Mutating an antibody Fv against a DUF924 protein

The binder covers a mostly helical patch on a DUF924 domain-containing protein from Gammaproteobacteria, where charged and nonpolar side chains mix beside a loop near the end of the chain. All structures and binding changes here are computational predictions, not observations.

Target sequence: MILLDQFTRNIHRNTPKSFAGDAQALALALQAVDSGADRQLPEVARVFMYLPLEHAEDPAMQQRSVAAFEALLESTTDAELRDYLAGTLDYAHRHQAVIARFCRFPHRNHILGRASTAEEAEYLAQPGSGF

Starting Fv: VH: EVQLVESGGGVVQPGRSLRLSCAASGFDFSKYSLHWVRQAPGRGLEWVAVILPRSTVTHYVDSVKGRFTISRDNSKNTLYLQMNSLRAEDTAVYFCASTDPLRRNTLDYWGQGTLVTVSS VL: DIQMTQSPSSLSASVGDRVTITCRASQSIDDDLNWYQQKPGKAPNLLIFAASSLQSGVPSRFSGSGSGTEFTLTISSLQPEDFAAYYCLQYINFRGTFGQGTRLEIK

Co-folded model of the target and the binder:
């Protein structure tokens, strides 16, 4: 899905303005998940719905993110779509691990005006630390 | 300190089953992807299977698909490999390995292996 | 499946020599290529990840290069402890493939 690829690239942008609405997007995502409205959406639309959970610098939201992507994959039977969703679940697991270690996303530090710790700087030096 | 310890290897006849275990410590097991890798005597390494965190995604090398099942119990920090319909070509040292979720596409930590011998 | 073709299959060299081991992927794997060392009776140890990044604790005489389909492990000056088997690994899309291995032996 071309739209999903474009959305995925937008969520990896490192500008402060691209994060400005995260709290509102997060609240809408939680409302959809808690009410079950998300389950009425097509699979690709559900991926977009859950991204605010994945991007939250909050361990509880990260747990919700992984659970949401896992449930989406479990409910999907089309083999090609399952391969795609396995990748999205893997990204959710990786985001959760970053928050578990640093309590925040170090790749956002520069744009957000946050000083990186020595441990975060070491992490940022590796390939893929920005997703 | 990260440790991975395999157990359950032994000598079995063709067509029988064997279950391997890998006990893990020193890291948050529930967040790591886990692998089985095998090495037949005198031969190279062969990747066998992977299981992602929370058990939803598994993949296998074609030669074991349908016969082997990888699973995990996060409450026991233990990885398993159920090997059914064993064949002589399954004879190998079996290693468990893990992928650090902060580093992708890498098998970072390894156990020392357990030997499985399939012979008449 | 992605095939990994590793060469040479064996190599004899002396302490102090510079050696090069190559690995070729059947299709592009970007920089998702890892190198391992395995001594007899032991588990493999990670040397290089992401094609060129040196694992912590690995001596600086080891280096990796390449991207796409062609990758090289170089040992700049062999030491006695470097005589071992070497393997490349790709692991993308949840499926791993090792190269066939290179046995590096003392001449």
């Amino acid at each position: 899905m071309i739209l999903l690829d474009q959305f995925t690239r937008n969520i990896h942008r490192n500008t402060p303005k691209s994060f400005a609405g995260d709290a509102q997007a997060l609240a809408l995502a939680l409302q959809a998940v808690d009410s079950g409205a998300d389950r009425q959406l097509p699979e690709v639309a559900r991926v977009f719905m859950y991204l605010p959970l994945e991007h939250a610098e909050d361990p509880a939201m990260q747990q919700r993110s992984v659970a949401a992507f896992e449930a989406l994959l479990e409910s999907t039977t089309d083999a090609e779509l399952r391969d795609y969703l396995a990748g999205t679940l893997d990204y959710a697991h990786r985001h959760q691990a970053v928050i578990a270690r640093f309590c925040r996303f170090p790749h956002r530090n520069h744009i957000l005006g946050r000083a990186s710790t020595a441990e975060e700087a070491e992490y940022l030096a590796q390939p893929g630390s920005g997703f | 300190e990260v440790q991975l310890v395999e157990s359950g290897g032994g000598v079995v006849q063709p067509g029988r089953s064997l279950r391997l275990s890998c006990a893990a410590s020193g890291f948050d097991f529930s967040k790591y992807s886990l692998h089985w890798v095998r090495q037949a005597p005198g031969r190279g390494l062969e990747w066998v299977a992977v299981i992602l965190p929370r058990s939803t995604v598994t993949h296998y090398v074609d030669s074991v698909k349908g016969r082997f099942t990888i699973s995990r119990d996060n409450s026991k920090n233990t990885l398993y490999l159920q090997m059914n319909s064993l064949r002589a070509e399954d004879t190998a040292v079996y290693f468990c390995a893990s992928t650090d979720p902060l580093r992708r596409n890498t098998l970072d930590y390894w156990g020392q292996g357990t030997l499985v011998t399939v012979s008449s | 499946d992605i095939q990994m073709t590793q060469s040479p299959s064996s190599l004899s060299a002396s302490v102090g020599d510079r050696v090069t081991i190559t690995c070729r992927a059947s299709q592009s794997i970007d920089d998702d290529l890892n190198w391992y060392q395995q001594k007899p009776g032991k588990a493999p140890n990670l040397l290089i990840f992401a094609a060129s990044s040196l694992q912590s604790g690995v001596p600086s005489r080891f280096s990796g290069s390449g991207s796409g389909t062609e990758f090289t492990l170089t040992i700049s000056s062999l030491q006695p402890e470097d005589f071992a088997a070497y393997y490349c690994l790709q692991y993308i899309n949840f499926r791993g493939t090792f190269g066939q291995g290179t046995r590096l032996e003392i001449k």

Numbering runs sequentially along each chain. Each round mutates the parent sequence, meaning the best design so far.

Round 1. How do heavy-chain T56->D and R104->S affect binding?

Result: Very negatively, the model predicts. In the parent, heavy-chain T56 in CDR-H2 hydrogen-bonds to target E70 and rests against L73 and L89. Aspartate plausibly repels E70 and suits those leucines poorly. Serine removes a positive charge in CDR-H3 near target R94, but the variant cannot be placed reliably, and neither effect is isolated.

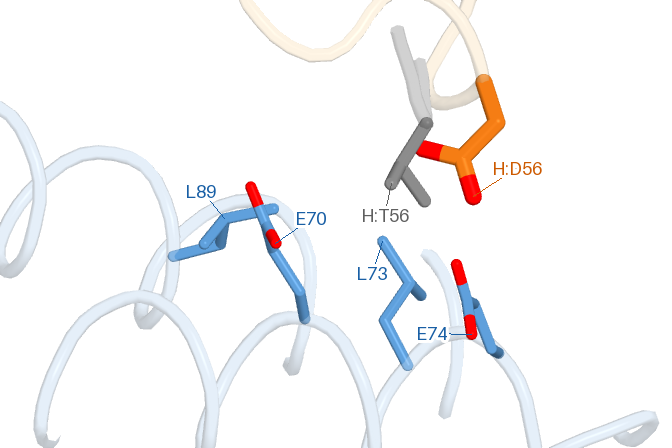
Heavy-chain T56->D beside target E70, L73, E74 and L89, with the old side chain gray, the new one orange and target residues blue. Each close-up shows one of several predicted models, with close polar atoms joined by dashes; some don't hold up in repeat predictions, and the text doesn't count them.

Round 2. Do heavy-chain T56->G and V57->L compromise recognition of the target?

Result: Yes, severely, according to the prediction. Glycine has neither the hydroxyl nor the methyl that threonine offers target E70, L73 and L89. Leucine adds bulk where CDR-H2 meets target A86. Either could be responsible, and no dependable pose emerges.

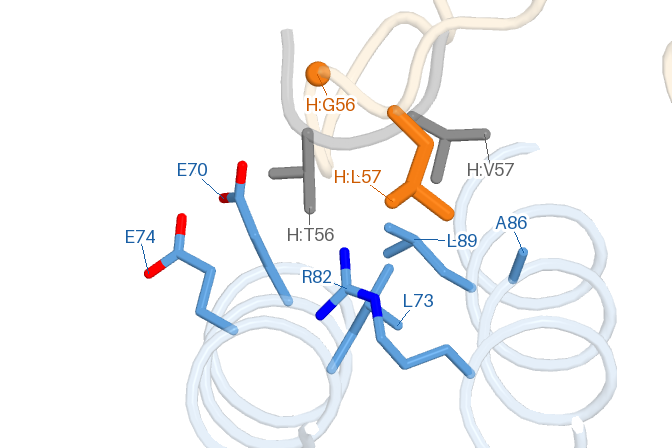
Heavy-chain T56->G and V57->L, overlaid on the earlier pose, near target E70, L73, A86 and L89.

Round 3. Does a variant with heavy-chain L52->I and light-chain A50->L and F94->Y retain, exceed or fall short of the parent's binding?

Result: It is predicted to fall far short. In the parent, heavy-chain L52 meets target D90, light-chain A50 in CDR-L2 meets P127, and light-chain F94 in CDR-L3 covers A86, G87 and D90. Altered branching, extra bulk or an added hydroxyl might disturb these fits, but the uncertain pose leaves the cause open.

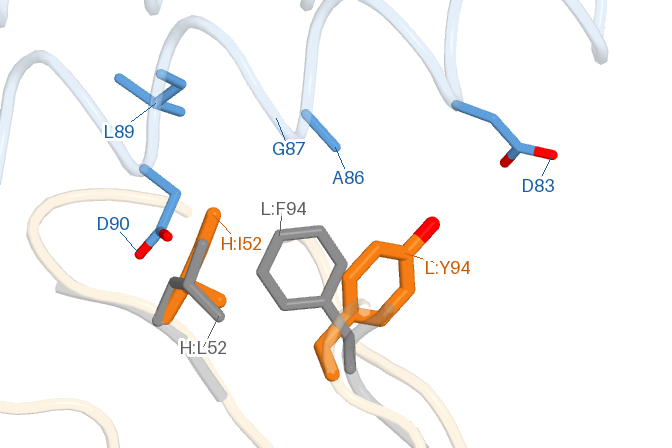
Light-chain F94->Y and heavy-chain L52->I, overlaid on the earlier pose, near target A86, G87 and D90.

Round 4. True or false: with heavy-chain L52->Y, P53->H and R104->P, the Fv binds less well than the parent sequence?

Result: True; predicted binding is much weaker. Heavy-chain P53 normally lies against target H93 and hydrogen-bonds to it through the backbone. Moving proline out of CDR-H2 and into CDR-H3 could reshape both loops, while tyrosine may crowd target D90. The model finds no convincing placement.

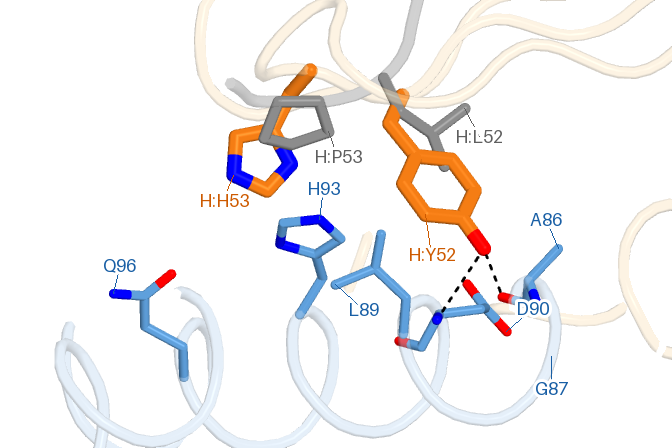
Heavy-chain L52->Y and P53->H near target L89, D90, H93 and Q96.

Round 5. How would you describe the impact of heavy-chain P53->L and L102->Q with light-chain F94->Q?

Result: Strongly negative, most likely. Heavy-chain L102 in CDR-H3 nestles among target A97, V98, R101 and Y123. Polar glutamines probably substitute poorly for it and for the light-chain F94 ring, and the proline against target H93 also goes. With the pose unresolved, blame cannot be divided.

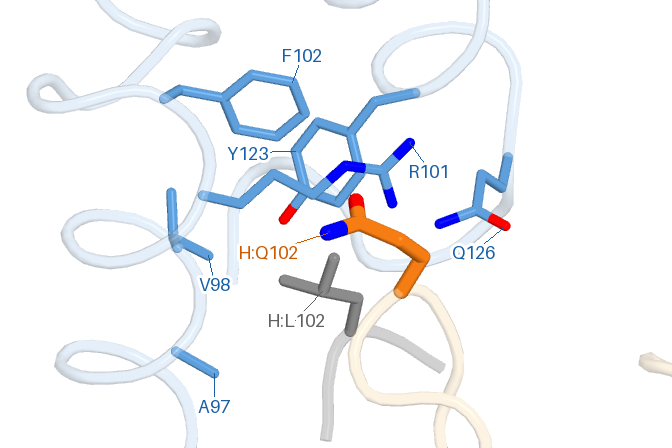
Heavy-chain L102->Q, overlaid on the earlier pose, near target A97, V98, R101 and Y123.

Round 6. Does heavy-chain N105->W compromise recognition?

Result: Yes, predicted recognition suffers badly. This CDR-H3 asparagine has no steady target contact, and the variant has no reliable pose, so contacts do not explain the drop. The large indole may be hard to accommodate in this parent.

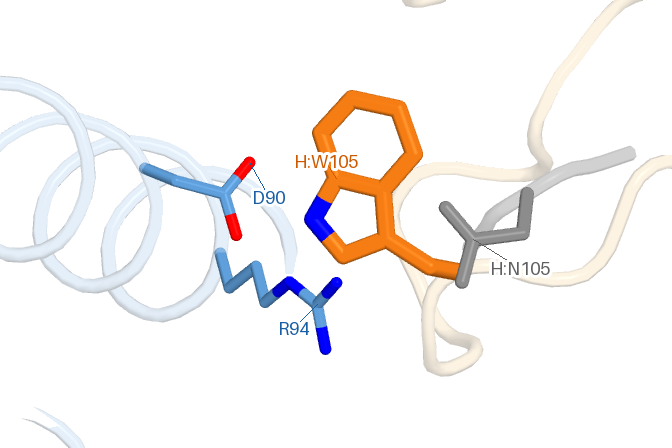
Heavy-chain N105->W near target D90 and R94.

Round 7. Does the heavy-chain P101->L variant retain, exceed or fall short of the parent's binding?

Result: It falls well short in the model. The proline sits against target A97 and restricts the CDR-H3 backbone. Leucine is larger and more flexible, which may explain why no clear binding arrangement appears.

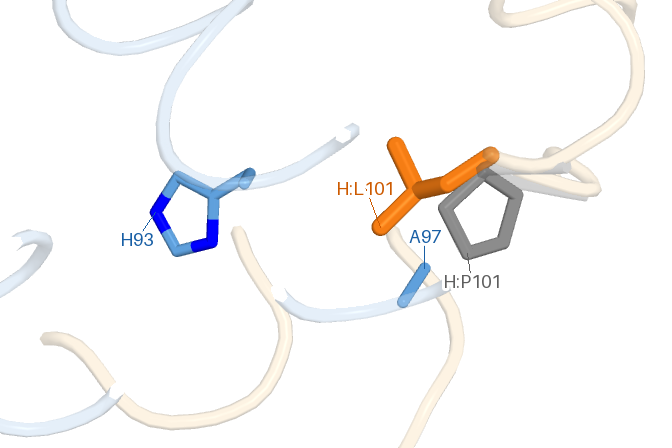
Heavy-chain P101->L near target H93 and A97.

Round 8. True or false: light-chain A50->W weakens binding?

Result: True, and the expected loss is large. The alanine's methyl group meets target P127. Tryptophan may need more room than that loop allows, although the pose is too uncertain to show a clash.

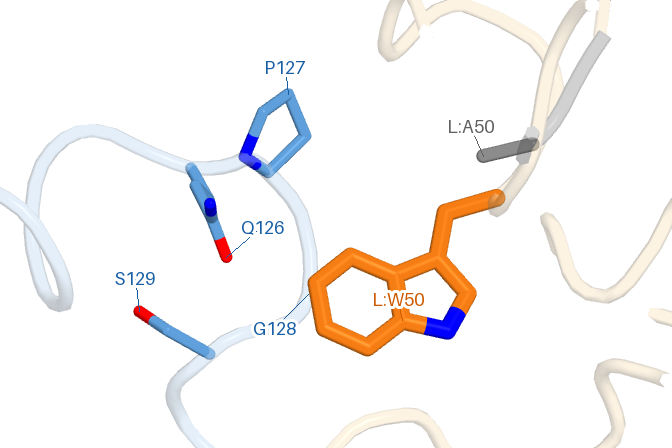
Light-chain A50->W beside target Q126, P127, G128 and S129.

Round 9. What is the impact of heavy-chain T56->G with light-chain F94->N?

Result: Sharply negative, by prediction. Glycine gives up the side chain that bonds to target E70, and asparagine replaces the ring over target A86 and G87 with a small polar group. Both plausibly cost contact, but no trustworthy pose distinguishes them.

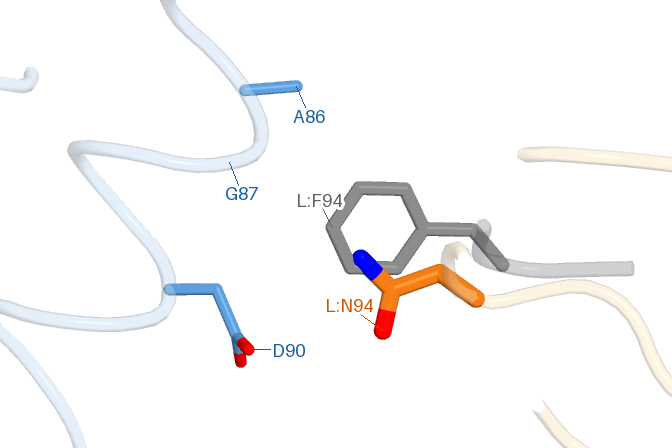
Light-chain F94->N, overlaid on the earlier pose, near target A86, G87 and D90.

Round 10. Is recognition compromised by heavy-chain D108->N?

Result: Yes, heavily, in the calculation. This aspartate at the base of CDR-H3 makes no lasting target contact, so the interface offers no explanation for the variant's lack of a settled pose. Its charge may support the loop's shape.

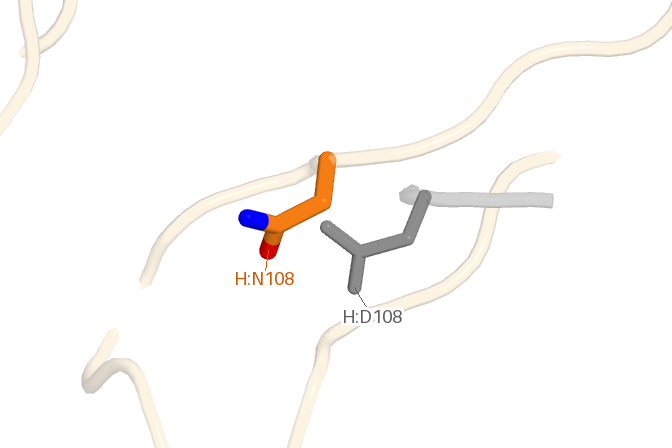
Heavy-chain D108->N, with no target residue close enough to draw.

Round 11. Does the light-chain F49->M variant retain, exceed or fall short of the parent's binding?

Result: It is predicted to exceed it by a wide margin. This framework phenylalanine only grazes target P127, whereas methionine settles against it. Heavy-chain P101 and R103 also gain backbone hydrogen bonds to target R94. The flexible side chain may fit the proline better and let CDR-H3 seat more closely. This variant becomes the parent sequence.

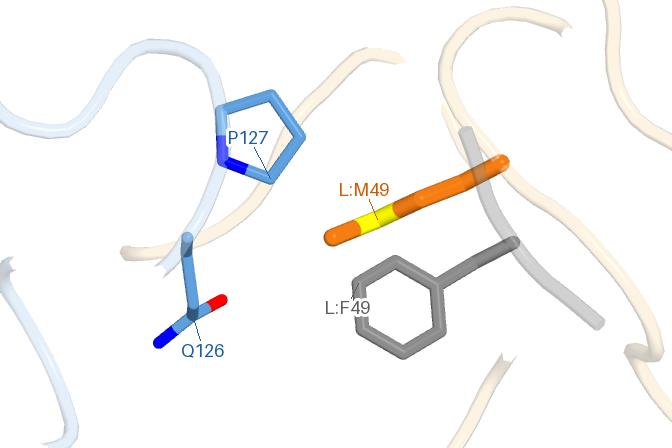
Light-chain F49->M beside target Q126 and P127.

Round 12. True or false: heavy-chain N105->W weakens the binding of this parent?

Result: True, with a large predicted loss. Heavy-chain N105 now hydrogen-bonds to target R94, and tryptophan forfeits that bond without finding a steady partner. Heavy-chain R54 also loses its salt bridge to target E70 and its contact with H93. New contacts elsewhere, including with target L73 and L89, apparently cannot compensate. The parent stays.

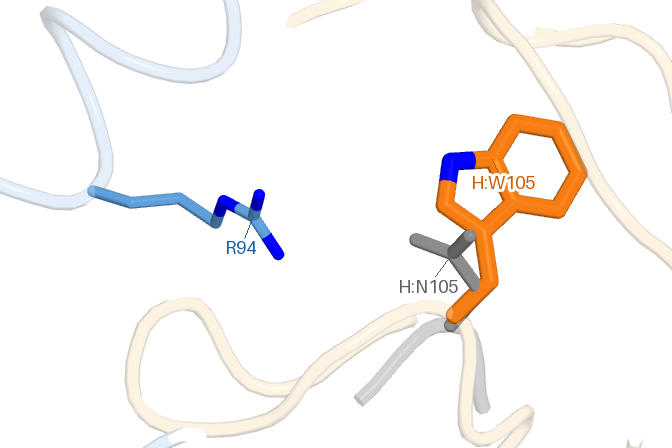
Heavy-chain N105->W near target R94.

Round 13. How do heavy-chain T99->S and light-chain D30->S and M49->F affect binding?

Result: Negatively, most likely. The restored phenylalanine only brushes target Q126 and P127, and heavy-chain P101 loses its backbone bond to target R94. Neither serine, in CDR-H3 or CDR-L1, holds a target contact. Round 11 makes the reversion the likeliest cause, though the serines may contribute. None of these mutations is kept.

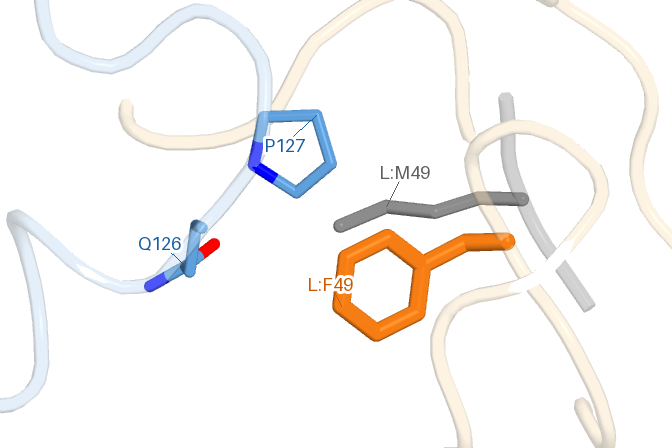
Light-chain M49->F beside target Q126 and P127.

Round 14. Do heavy-chain R104->Y and N105->W compromise recognition?

Result: Yes, the modelled damage is severe. In the parent, heavy-chain R104 lies against target P127 and heavy-chain N105 bonds to target R94. Adjacent aromatic rings may not fit CDR-H3 as it sits here, but no credible pose is available to confirm that. The parent is unchanged.

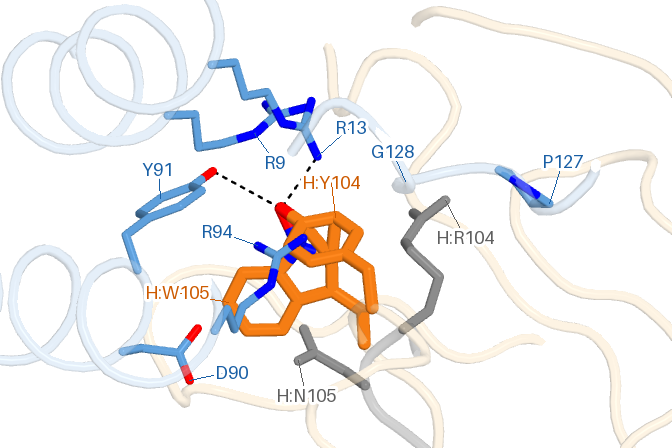
Heavy-chain R104->Y and N105->W near target D90, Y91, R94 and P127.

Round 15. Does a variant with heavy-chain L52->S, T99->S and N105->K retain, exceed or fall short of the parent's binding?

Result: It exceeds it, the model predicts. The pose shifts, and the lysine trades asparagine's bond to target R94 for a salt bridge with D90, while lying along Y91 and R94. Heavy-chain S99 hydrogen-bonds to target R94, which threonine scarcely reached. Heavy-chain S52 drops leucine's faint contacts with target A86 and D90, perhaps freeing room for the shift. A backbone bond to target R94 from heavy-chain D100 replaces that from P101. No mutation can be credited alone, and all three enter the parent sequence.

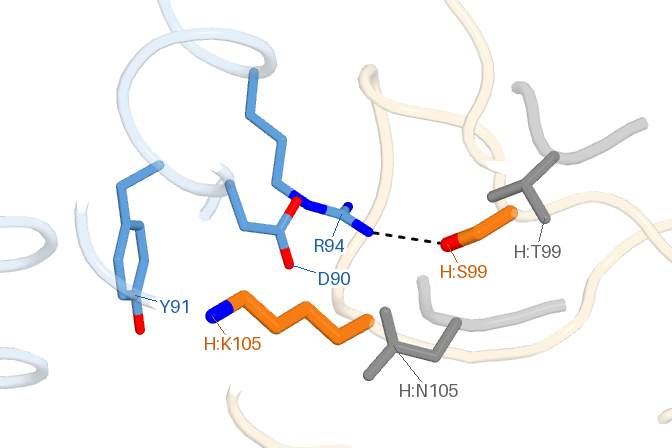
Heavy-chain N105->K and T99->S near target D90, Y91 and R94.

Round 16. True or false: with light-chain S28->R and D32->A, the Fv no longer binds as well?

Result: False; predicted binding is about the same. In CDR-L1, alanine loses the aspartate's salt bridges to target R9 and R13, and arginine finds no stable partner where serine skimmed target Q6 and R9. Those bridges may be worth little, or be offset as heavy-chain K31 and R104 regain contact with target Q96 and P127. The parent stays.

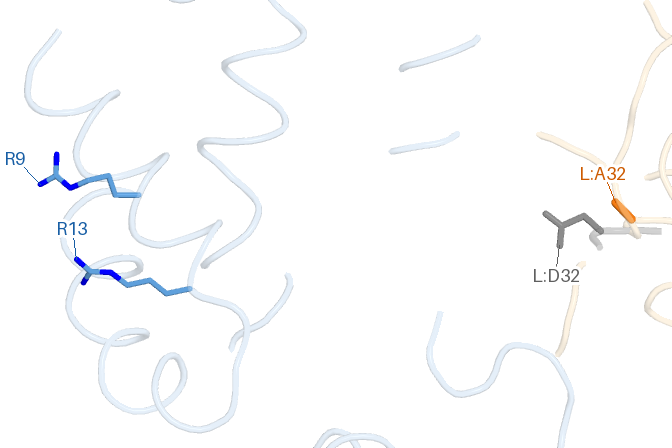
Light-chain D32->A near target R9 and R13.

Round 17. How would you describe the impact of heavy-chain R104->Y and K105->W?

Result: Positive, most likely. The pose shifts again. The arginine had hydrogen bonds to target G128, G130 and F131 but sat near the like-charged R13; neutral tyrosine instead rests on P127, as light-chain M49 and A50 now do too. Tryptophan replaces lysine's salt bridge to target D90 with a hydrogen bond and still lies against Y91 and R94. The same aromatic pair fares badly in round 14, where the parent lacks only heavy-chain S52 and S99 among the other positions, so one or both serines probably let it fit. Both mutations are kept.

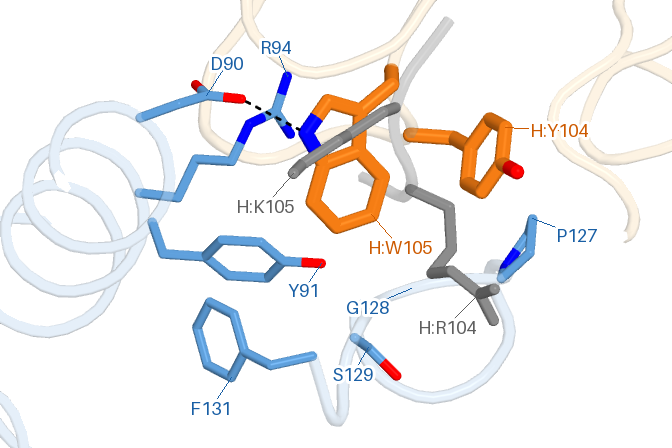
Heavy-chain R104->Y and K105->W near target D90, Y91, R94 and P127.

This variant is the best overall, with a confidently modelled interface and far better predicted binding than the start. It carries heavy-chain L52->S, T99->S, R104->Y and N105->W, plus light-chain F49->M.

Final Fv: VH: EVQLVESGGGVVQPGRSLRLSCAASGFDFSKYSLHWVRQAPGRGLEWVAVISPRSTVTHYVDSVKGRFTISRDNSKNTLYLQMNSLRAEDTAVYFCASSDPLRYWTLDYWGQGTLVTVSS VL: DIQMTQSPSSLSASVGDRVTITCRASQSIDDDLNWYQQKPGKAPNLLIMAASSLQSGVPSRFSGSGSGTEFTLTISSLQPEDFAAYYCLQYINFRGTFGQGTRLEIK

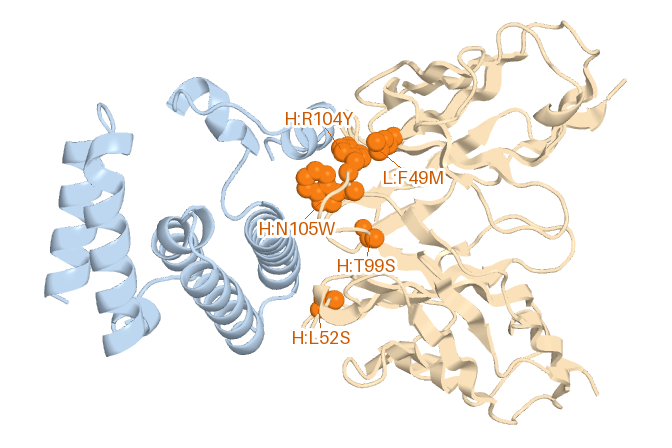
The final complex, with the target pale blue, the binder pale orange and side chains that differ from the start as orange spheres.

What does this target want from a binder? The predictions favor nonpolar contact around target P127, from a flexible methionine at light-chain 49, a small alanine at light-chain 50 and tyrosine at heavy-chain 104. Across target D90, Y91 and R94, they favor a long or broad side chain at heavy-chain 105 that can donate a hydrogen bond, lysine or tryptophan, together with serines at heavy-chain 52 and 99. The CDR-H3 backbone also bonds to target R94.

They also favor keeping heavy-chain R54 and T56 as charged and hydroxyl partners for target E70, heavy-chain P53 against H93, heavy-chain P101 and L102 against the A97 and V98 patch, and light-chain F94 over A86. Except for P101, these were changed only in combination or not at all, so their individual worth is less certain.

The changes to avoid, on these predictions, are bulk at light-chain 50, phenylalanine at light-chain 49, leucine at heavy-chain 101, asparagine at heavy-chain 108, probably an acid facing target E70, and tryptophan at heavy-chain 105 without the accompanying serines.